Interviewer: What surface of the target does the binder cover?

Designer: A patch of strands, loops and helices, mixing acidic and hydrophobic side chains, on a DUF7716 domain-containing protein from Clostridium. The binder is a nanobody, numbered sequentially along its chain. All structures and outcomes here are computed, not measured.

Interviewer: The target sequence is MLTKNKEYKFYQIINELRNIYLQDGSKKLYQDNNWCVYSQLDNVELKSNCYIDEYPEIDDTSFEEKSPSFIEERELQLIFRDELLQDVIVSTLSRKENASNEELLESIHYYDDNDTFLEL

The starting nanobody, our first baseline, is QVQLQESGGGLVQAGGSLRLSCAASGSRIRHHSAGWYRQAPGKQRELVAAISFIGKTKYANSVKGRFTISRDNAANTVYLQMNSLKPEDTAVYYCNVKRVGGKPGRNDYWGQGTQVTVSS

In silico complex, binder last:
């Protein structure tokens, strides 16, 4: 289970999502929602340091997006929302159940760049 | 670095419609918020419509029900559909894109603007 205020290597996040999908299926994977991956880096790799936290709040008056305080204090950038990663995990592993972390990372970047899934 | 190019402005009669486009290059804007602002001569620039990275929208009271902001992540583009146009909508319209999080003031990008003129 991914938790707030904990530093992860990105591959650990991938592994958690993979394990949930393989053990419990896509329905269970999507039930754990309302989170984003945050990092100092724009372009994350498997060993990049990342955090998990809630969606930014939106001020109804100014429409400013405010990241959770833990994220703001560290000036971290939003890198991926939950659904992007979950969709790539489901699409990729349904076609190649034993896809490596490198293959999943490639698929994540491909989807983020192209809004369509990489076929391995 | 994100560069923005607005298009779709022009001259239209009152009651007409226009669709503005804001094409982004340099980086994907999937994880950015976006907005349309306008500035009429002698007036301050004002927010017209905004869309968050997750798709929540906000509109200025003067345009609610007439204008629709949307985004197409595959095309890396933000749109403003403008219906039931009025002479008071005459202005230069500017696209704005802002990365969620990070250091303040570093991730705020503006286009050069497109003129919208609504004749009676």
């Amino acid at each position: 289970m991914l938790t707030k205020n904990k530093e992860y290597k990105f591959y650990q996040i991938i592994n958690e999502l993979r394990n949930i999908y393989l053990q419990d299926g896509s329905k269970k994977l999507y039930q754990d929602n309302n989170w984003c991956v945050y990092s100092q880096l724009d372009n994350v790799e498997l060993k990049s340091n990342c955090y998990i936290d809630e969606y930014p709040e939106i001020d109804d008056t100014s429409f400013e997006e405010k990241s959770p305080s833990f994220i703001e204090e560290r000036e971290l950038q939003l890198i991926f929302r939950d659904e992007l990663l979950q969709d790539v995990i489901v699409s990729t592993l349904s076609r190649k159940e034993n896809a490596s972390n490198e293959e999943l990372l490639e698929s994540i970047h491909y989807y983020d760049d192209n809004d369509t899934f990489l076929e391995l | 670095q994100v560069q923005l190019q607005e298009s779709g402005g022009g001259l239209v009669q009152a009651g007409g419609s226009l669709r503005l486009s804001c094409a982004a290059s340099g980086s994907r804007i999937r994880h950015h918020s976006a907005g349309w602002y306008r500035q009429a001569p002698g007036k301050q620039r004002e927010l017209v419509a905004a869309i968050s990275f997750i798709g929540k929208t906000k509109y200025a009271n003067s345009v609610k029900g007439r204008f629709t902001i949307s985004r197409d992540n595959a095309a890396n583009t933000v749109y403003l559909q403008m219906n039931s146009l009025k002479p008071e909508d005459t202005a230069v319209y500017y696209c704005n894109v802002k990365r969620v999080g990070g250091k303040p003031g570093r991730n705020d990008y503006w286009g050069q603007g497109t003129q919208v003129t609504v004749s009676s």

Would I51→M with K58→G, both in CDR2, be a step backward?

Designer: No, the prediction is more like standing still, so the baseline stays. Position 51 hardly meets the target. Glycine gives up K58's hydrogen bonds to the backbone of target D60 and T61 and its packing on F63. A new salt bridge from binder K56 to D60 may compensate.

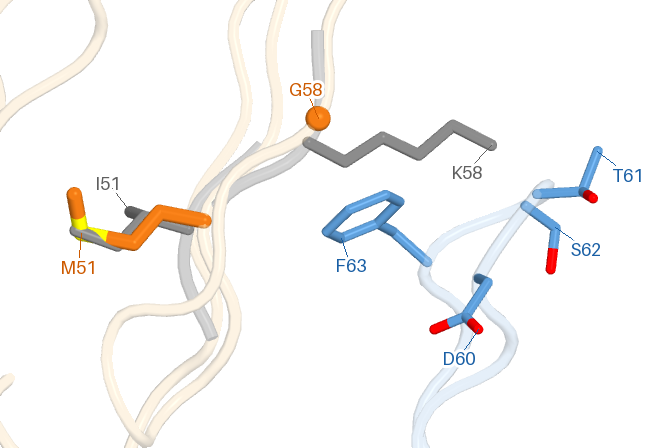
K58→G and I51→M near target D60, T61, S62 and F63, with old side chains gray, new ones orange and target residues blue. Each close-up shows one of several predicted models, with close polar atoms joined by dashes; the discussion ignores those that don't recur across predictions.

Interviewer: Should K103→L, in CDR3, go into affinity maturation?

Designer: No, it is predicted to undermine binding. Both side chains rest against target E75, but leucine lacks the positive charge that may suit this acidic neighbor. Binder F53 also loses its backbone hydrogen bond to target E65.

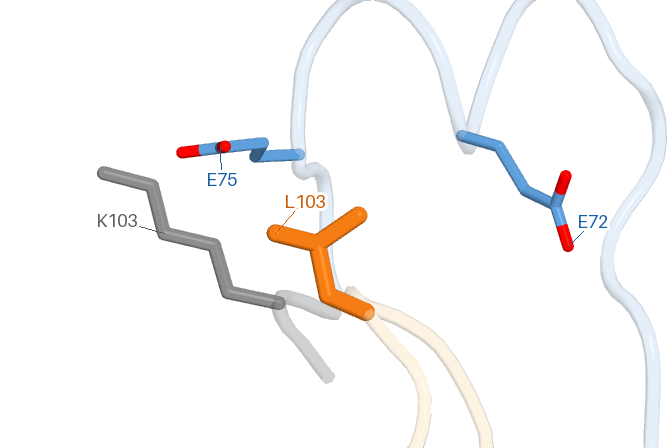
K103→L near target E72 and E75, with the old binder laid onto the new pose.

Interviewer: Does S33→H, in CDR1, retain less affinity than the baseline?

Designer: No, about the same in the model, and it isn't kept. Serine only grazes target E65, while the longer histidine hydrogen-bonds to it. But binder R30 loses hydrogen bonds to the backbone of target Y111 and D112, perhaps cancelling the gain.

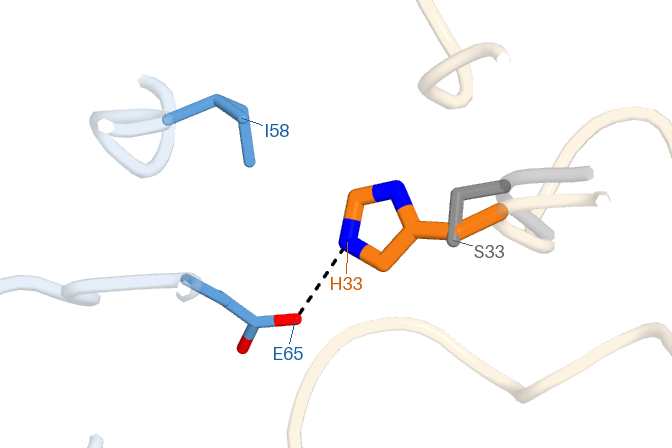
S33→H beside target I58 and E65.

Interviewer: True or false: R99→A with G101→M, in CDR3, would outperform the baseline.

Designer: False, it is expected to underperform badly, and no reliable pose emerges. Alanine cannot make R99's salt bridge to target D42, and methionine adds bulk where glycine skims target S67, L76 and Q77. Either swap could be responsible.

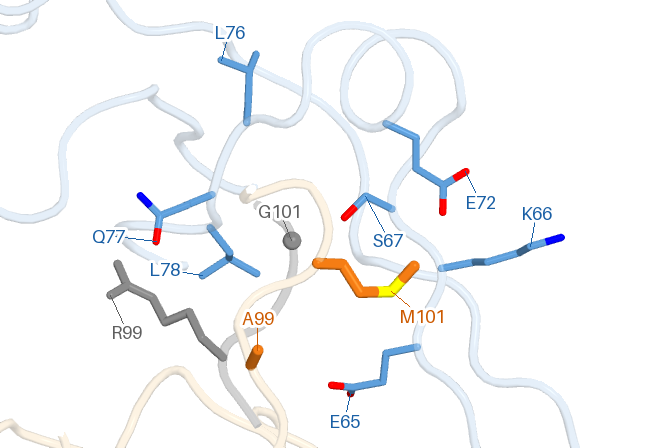
R99→A and G101→M laid onto the earlier pose, near target E65, S67, L76, Q77 and L78.

Interviewer: Would S52→N in CDR2, with G101→A, set the binder back?

Designer: Yes, predicted binding worsens, and the pose becomes uncertain. The small S52 sits against target F63, where asparagine may fit poorly, while alanine restricts the backbone freedom of glycine. Their effects can't be separated.

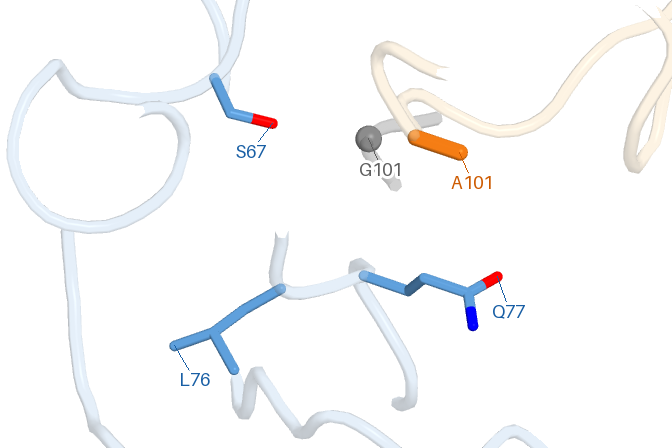
G101→A near target S67, L76 and Q77.

Interviewer: Do H31→G, in CDR1, and G101→R belong in the maturation round?

Designer: No, they are predicted to undermine binding severely, leaving no dependable pose. H31 lies against target L78, I79 and F80 and hydrogen-bonds to D112 and the I79 backbone. Glycine removes that ring, though the large arginine at 101 could also be to blame.

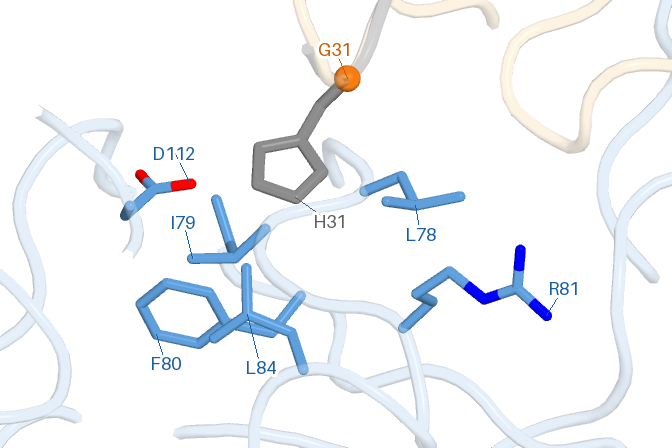
H31→G laid onto the earlier pose, among target L78, I79, F80, R81, L84 and D112.

Interviewer: Does R99→P with V100→A, in CDR3, retain less affinity?

Designer: No, it holds more by prediction, and becomes the baseline. R99's salt bridge to target D42 goes, as do V100's close packing on P56 and L78 and its backbone pairing with L78. The new residues make only light contact, but binder G101 now hydrogen-bonds through its backbone to target E65 and S67. Rigid proline and small alanine may together let the loop settle differently.

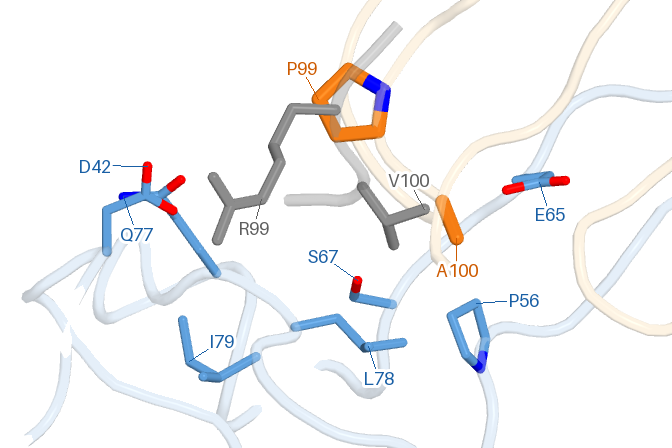
R99→P and V100→A near target D42, P56, E65, S67, Q77 and L78.

Interviewer: True or false: T57→L, in CDR2, would beat that baseline.

Designer: False, it is computed to underperform. Either residue just brushes target F63, so leucine adds little. Binder G101 loses its bond to target S67, but the contacts offer no clear explanation.

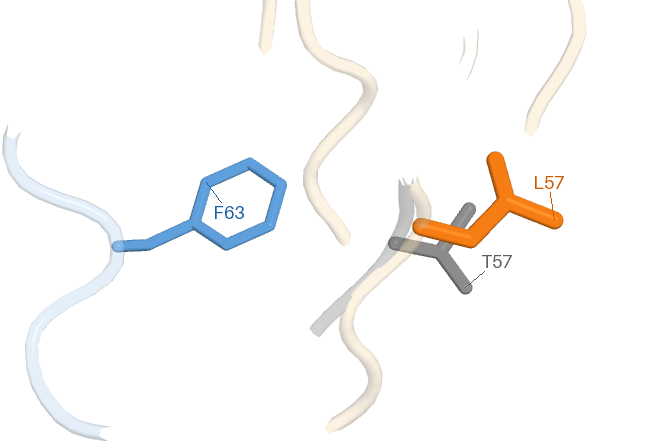
T57→L beside target F63.

Interviewer: Would K98→H, in CDR3, be a step backward?

Designer: No, a predicted step forward, and it joins the baseline. Lysine has no consistent target contact, while histidine lightly touches target E65. Binder R30, H31 and F53 gain packing on target D112, I79 and I58, respectively, although other contacts go. The benefit may be indirect.

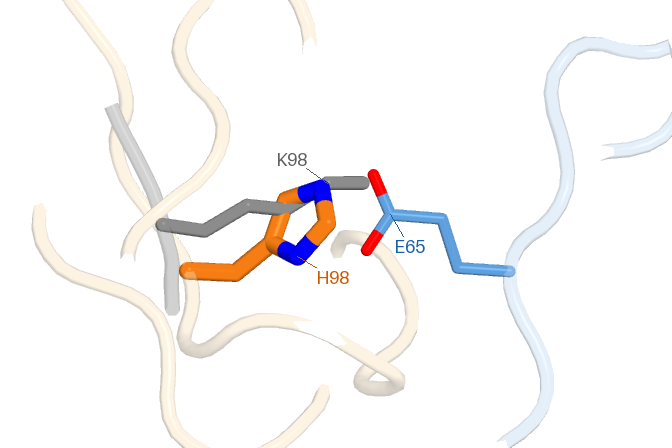
K98→H beside target E65.

Interviewer: Should S33→R go into the round?

Designer: It's optional, since modelled binding seems unaffected, and the baseline stays. Serine by now hydrogen-bonds to target E65, whereas arginine lies against it without a salt bridge. Binder K56 loses its bridge to target D60, perhaps offsetting gains elsewhere.

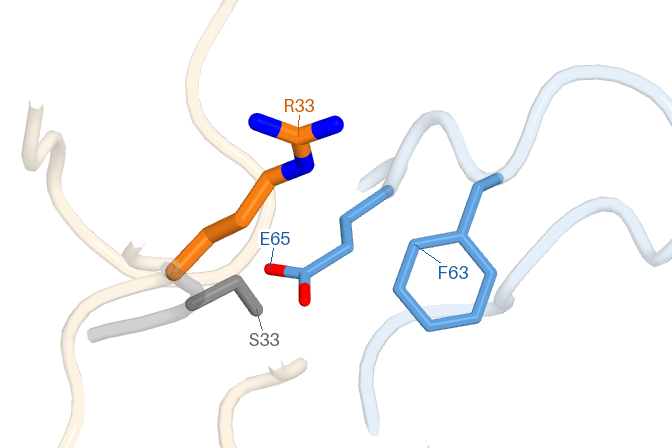
S33→R near target F63 and E65.

Interviewer: Does R28→Q, in CDR1, with G101→L retain less affinity?

Designer: Yes, far less is predicted, and the binder sits differently. R28's hydrogen bond to the backbone of target D113 disappears, with glutamine only grazing D87 and Y111. Leucine loses G101's backbone bond to target E65. Lost charge, added bulk or both could explain the shift.

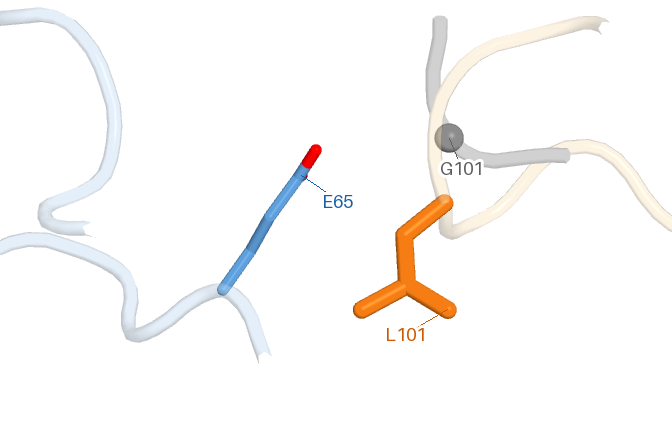
G101→L near target E65, with the old binder laid onto the new pose.

Interviewer: True or false: R30→S, in CDR1, with G101→S would outperform the baseline.

Designer: False, it is expected to fall far short, with no trustworthy pose. R30 forms salt bridges with target D112 and D115, hydrogen-bonds to the Y111 and D112 backbone, and leans on L84. Serine has neither the reach nor the charge, though the swap at 101 may contribute too.

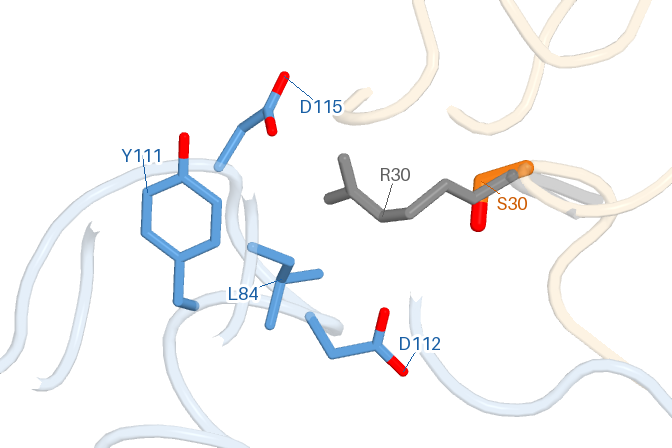
R30→S laid onto the earlier pose, near target L84, Y111, D112 and D115.

Interviewer: Would S33→R with F53→L, in CDR2, be a step backward?

Designer: Yes, predicted binding worsens sharply, and the model finds no convincing pose. F53's ring nestles among target Y55, P56, I58, E65, L78 and R81. Because S33→R alone is neutral on this baseline, suspicion falls on leucine, which probably cannot fill that space like a flat aromatic ring.

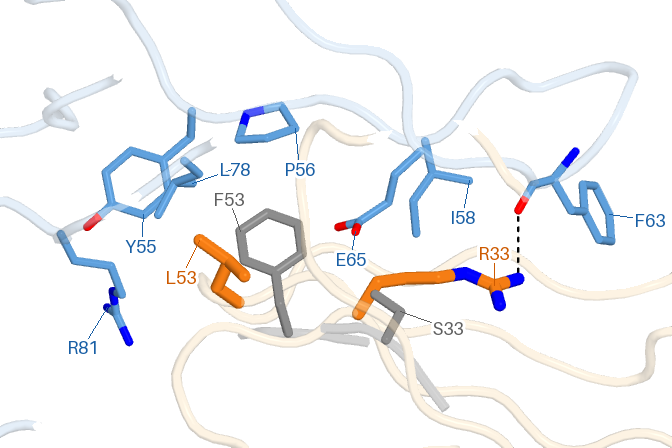
F53→L and S33→R among target Y55, P56, I58, F63, E65, L78 and R81.

Interviewer: Should A100→V, restoring the original residue, go into the round?

Designer: No, it is predicted to undermine binding greatly. Alanine rests on target L78. Valine also reaches P56 and pairs its backbone with L78, but binder G101 loses its bond to target E65. The branched side chain seems to push CDR3 toward its earlier arrangement, with more contacts but apparently a poorer fit.

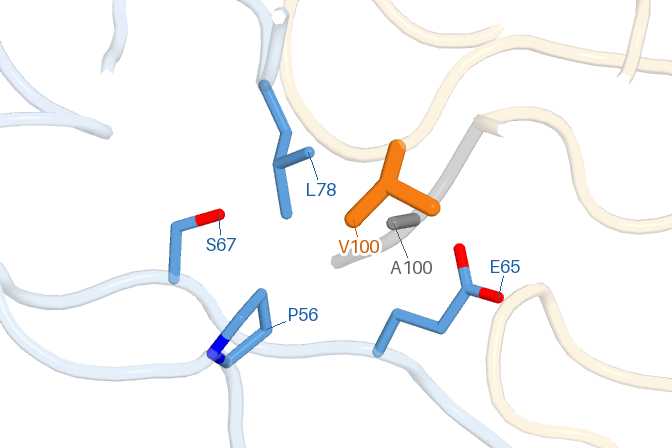
A100→V near target P56, E65, S67 and L78.

Interviewer: Does R30→H with K56→N, in CDR2, retain less affinity?

Designer: Yes, much less by prediction, and the pose is unresolved. Mostly neutral histidine is a poor substitute for arginine at target D112 and D115. Asparagine cannot keep the salt bridge to target D60 made by K56, which also lies against F63. Both lost charges may matter.

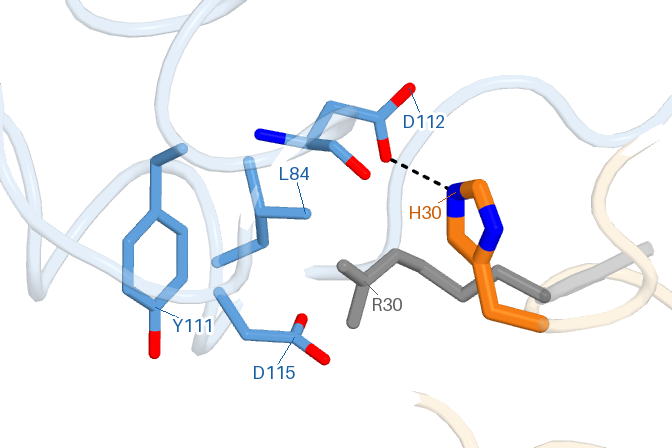
R30→H near target L84, Y111, D112 and D115.

Interviewer: True or false: R30→T with K58→R would outperform the baseline.

Designer: False, it is computed to underperform by a wide margin. Threonine keeps none of R30's contacts. Arginine at 58 stays against target F63 but drops lysine's hydrogen bond to the T61 backbone. Position 30 looks the likelier cause, though it isn't isolated.

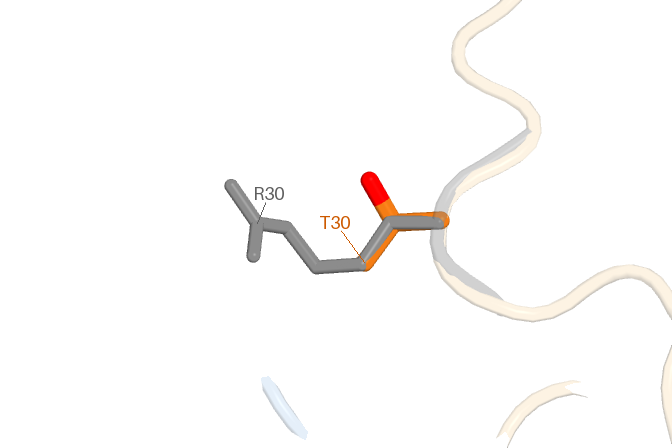
R30→T with the old binder laid onto the new pose and no target residue close enough to draw.

Interviewer: Would T57→L with K103→V be a step backward?

Designer: No, the model sees a step forward, and both enter the baseline. Position 57 still just brushes target F63, and 103, old or new, just brushes E65. Binder H31 gains packing on target R81, and binder K56 on I58. T57→L alone fares worse on an earlier baseline, so context may matter, but these contacts don't reveal which swap helps.

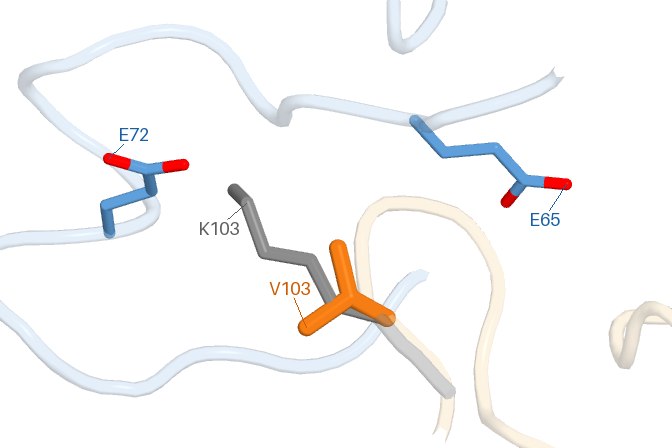
K103→V near target E65 and E72.

Interviewer: Should K58→Y with A100→V go into the round?

Designer: No, the pair is predicted to undermine binding. Tyrosine keeps contact with target F63 but loses the bond to the T61 backbone. Valine again reaches target P56 and pairs with L78, while binder S27, R30 and H31 each lose a contact. Valine's earlier result makes it the suspect.

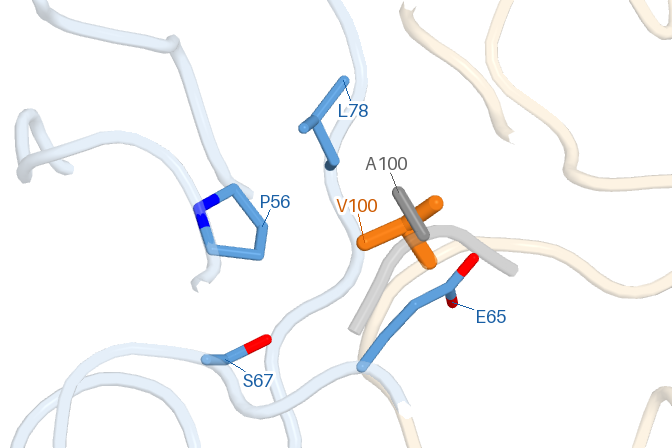
A100→V beside target P56, E65, S67 and L78.

Interviewer: Which design comes out best overall?

Designer: The one carrying T57→L, K98→H, R99→P, V100→A and K103→V. It has a confidently modelled interface and is predicted to bind far better than the start.

Its sequence is QVQLQESGGGLVQAGGSLRLSCAASGSRIRHHSAGWYRQAPGKQRELVAAISFIGKLKYANSVKGRFTISRDNAANTVYLQMNSLKPEDTAVYYCNVHPAGGVPGRNDYWGQGTQVTVSS

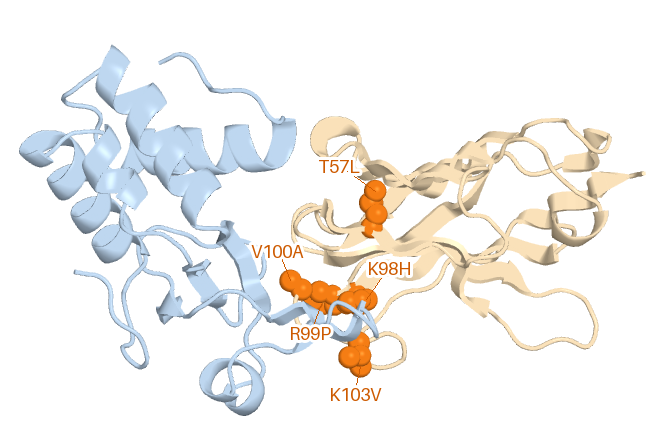
The whole final complex, with the target pale blue, the binder pale orange and side chains that differ from the start as orange spheres.

Interviewer: So what does this target want from a binder?

Designer: The predictions favor positive charge facing its acidic residues, with binder R30 at target D112 and D115, R28 by D113, and K56 at D60. They favor rings on its hydrophobic patches, with binder H31 along target L78 to R81 and F53 among Y55, P56, I58 and L78. Binder A50, S52 and K58 cover target F63. Much of this evidence comes from paired swaps, so individual roles are inferred.

In CDR3, they favor histidine at 98, proline at 99, a small alanine at 100 and glycine at 101, whose backbone bonds to target E65. Binder position 33 tolerates serine, histidine or arginine.

They argue against valine at 100 in this loop, and against replacing R30 or F53. Every design that replaces G101 also fares worse, though always alongside another swap. Extra contacts alone are no reason to expect tighter binding.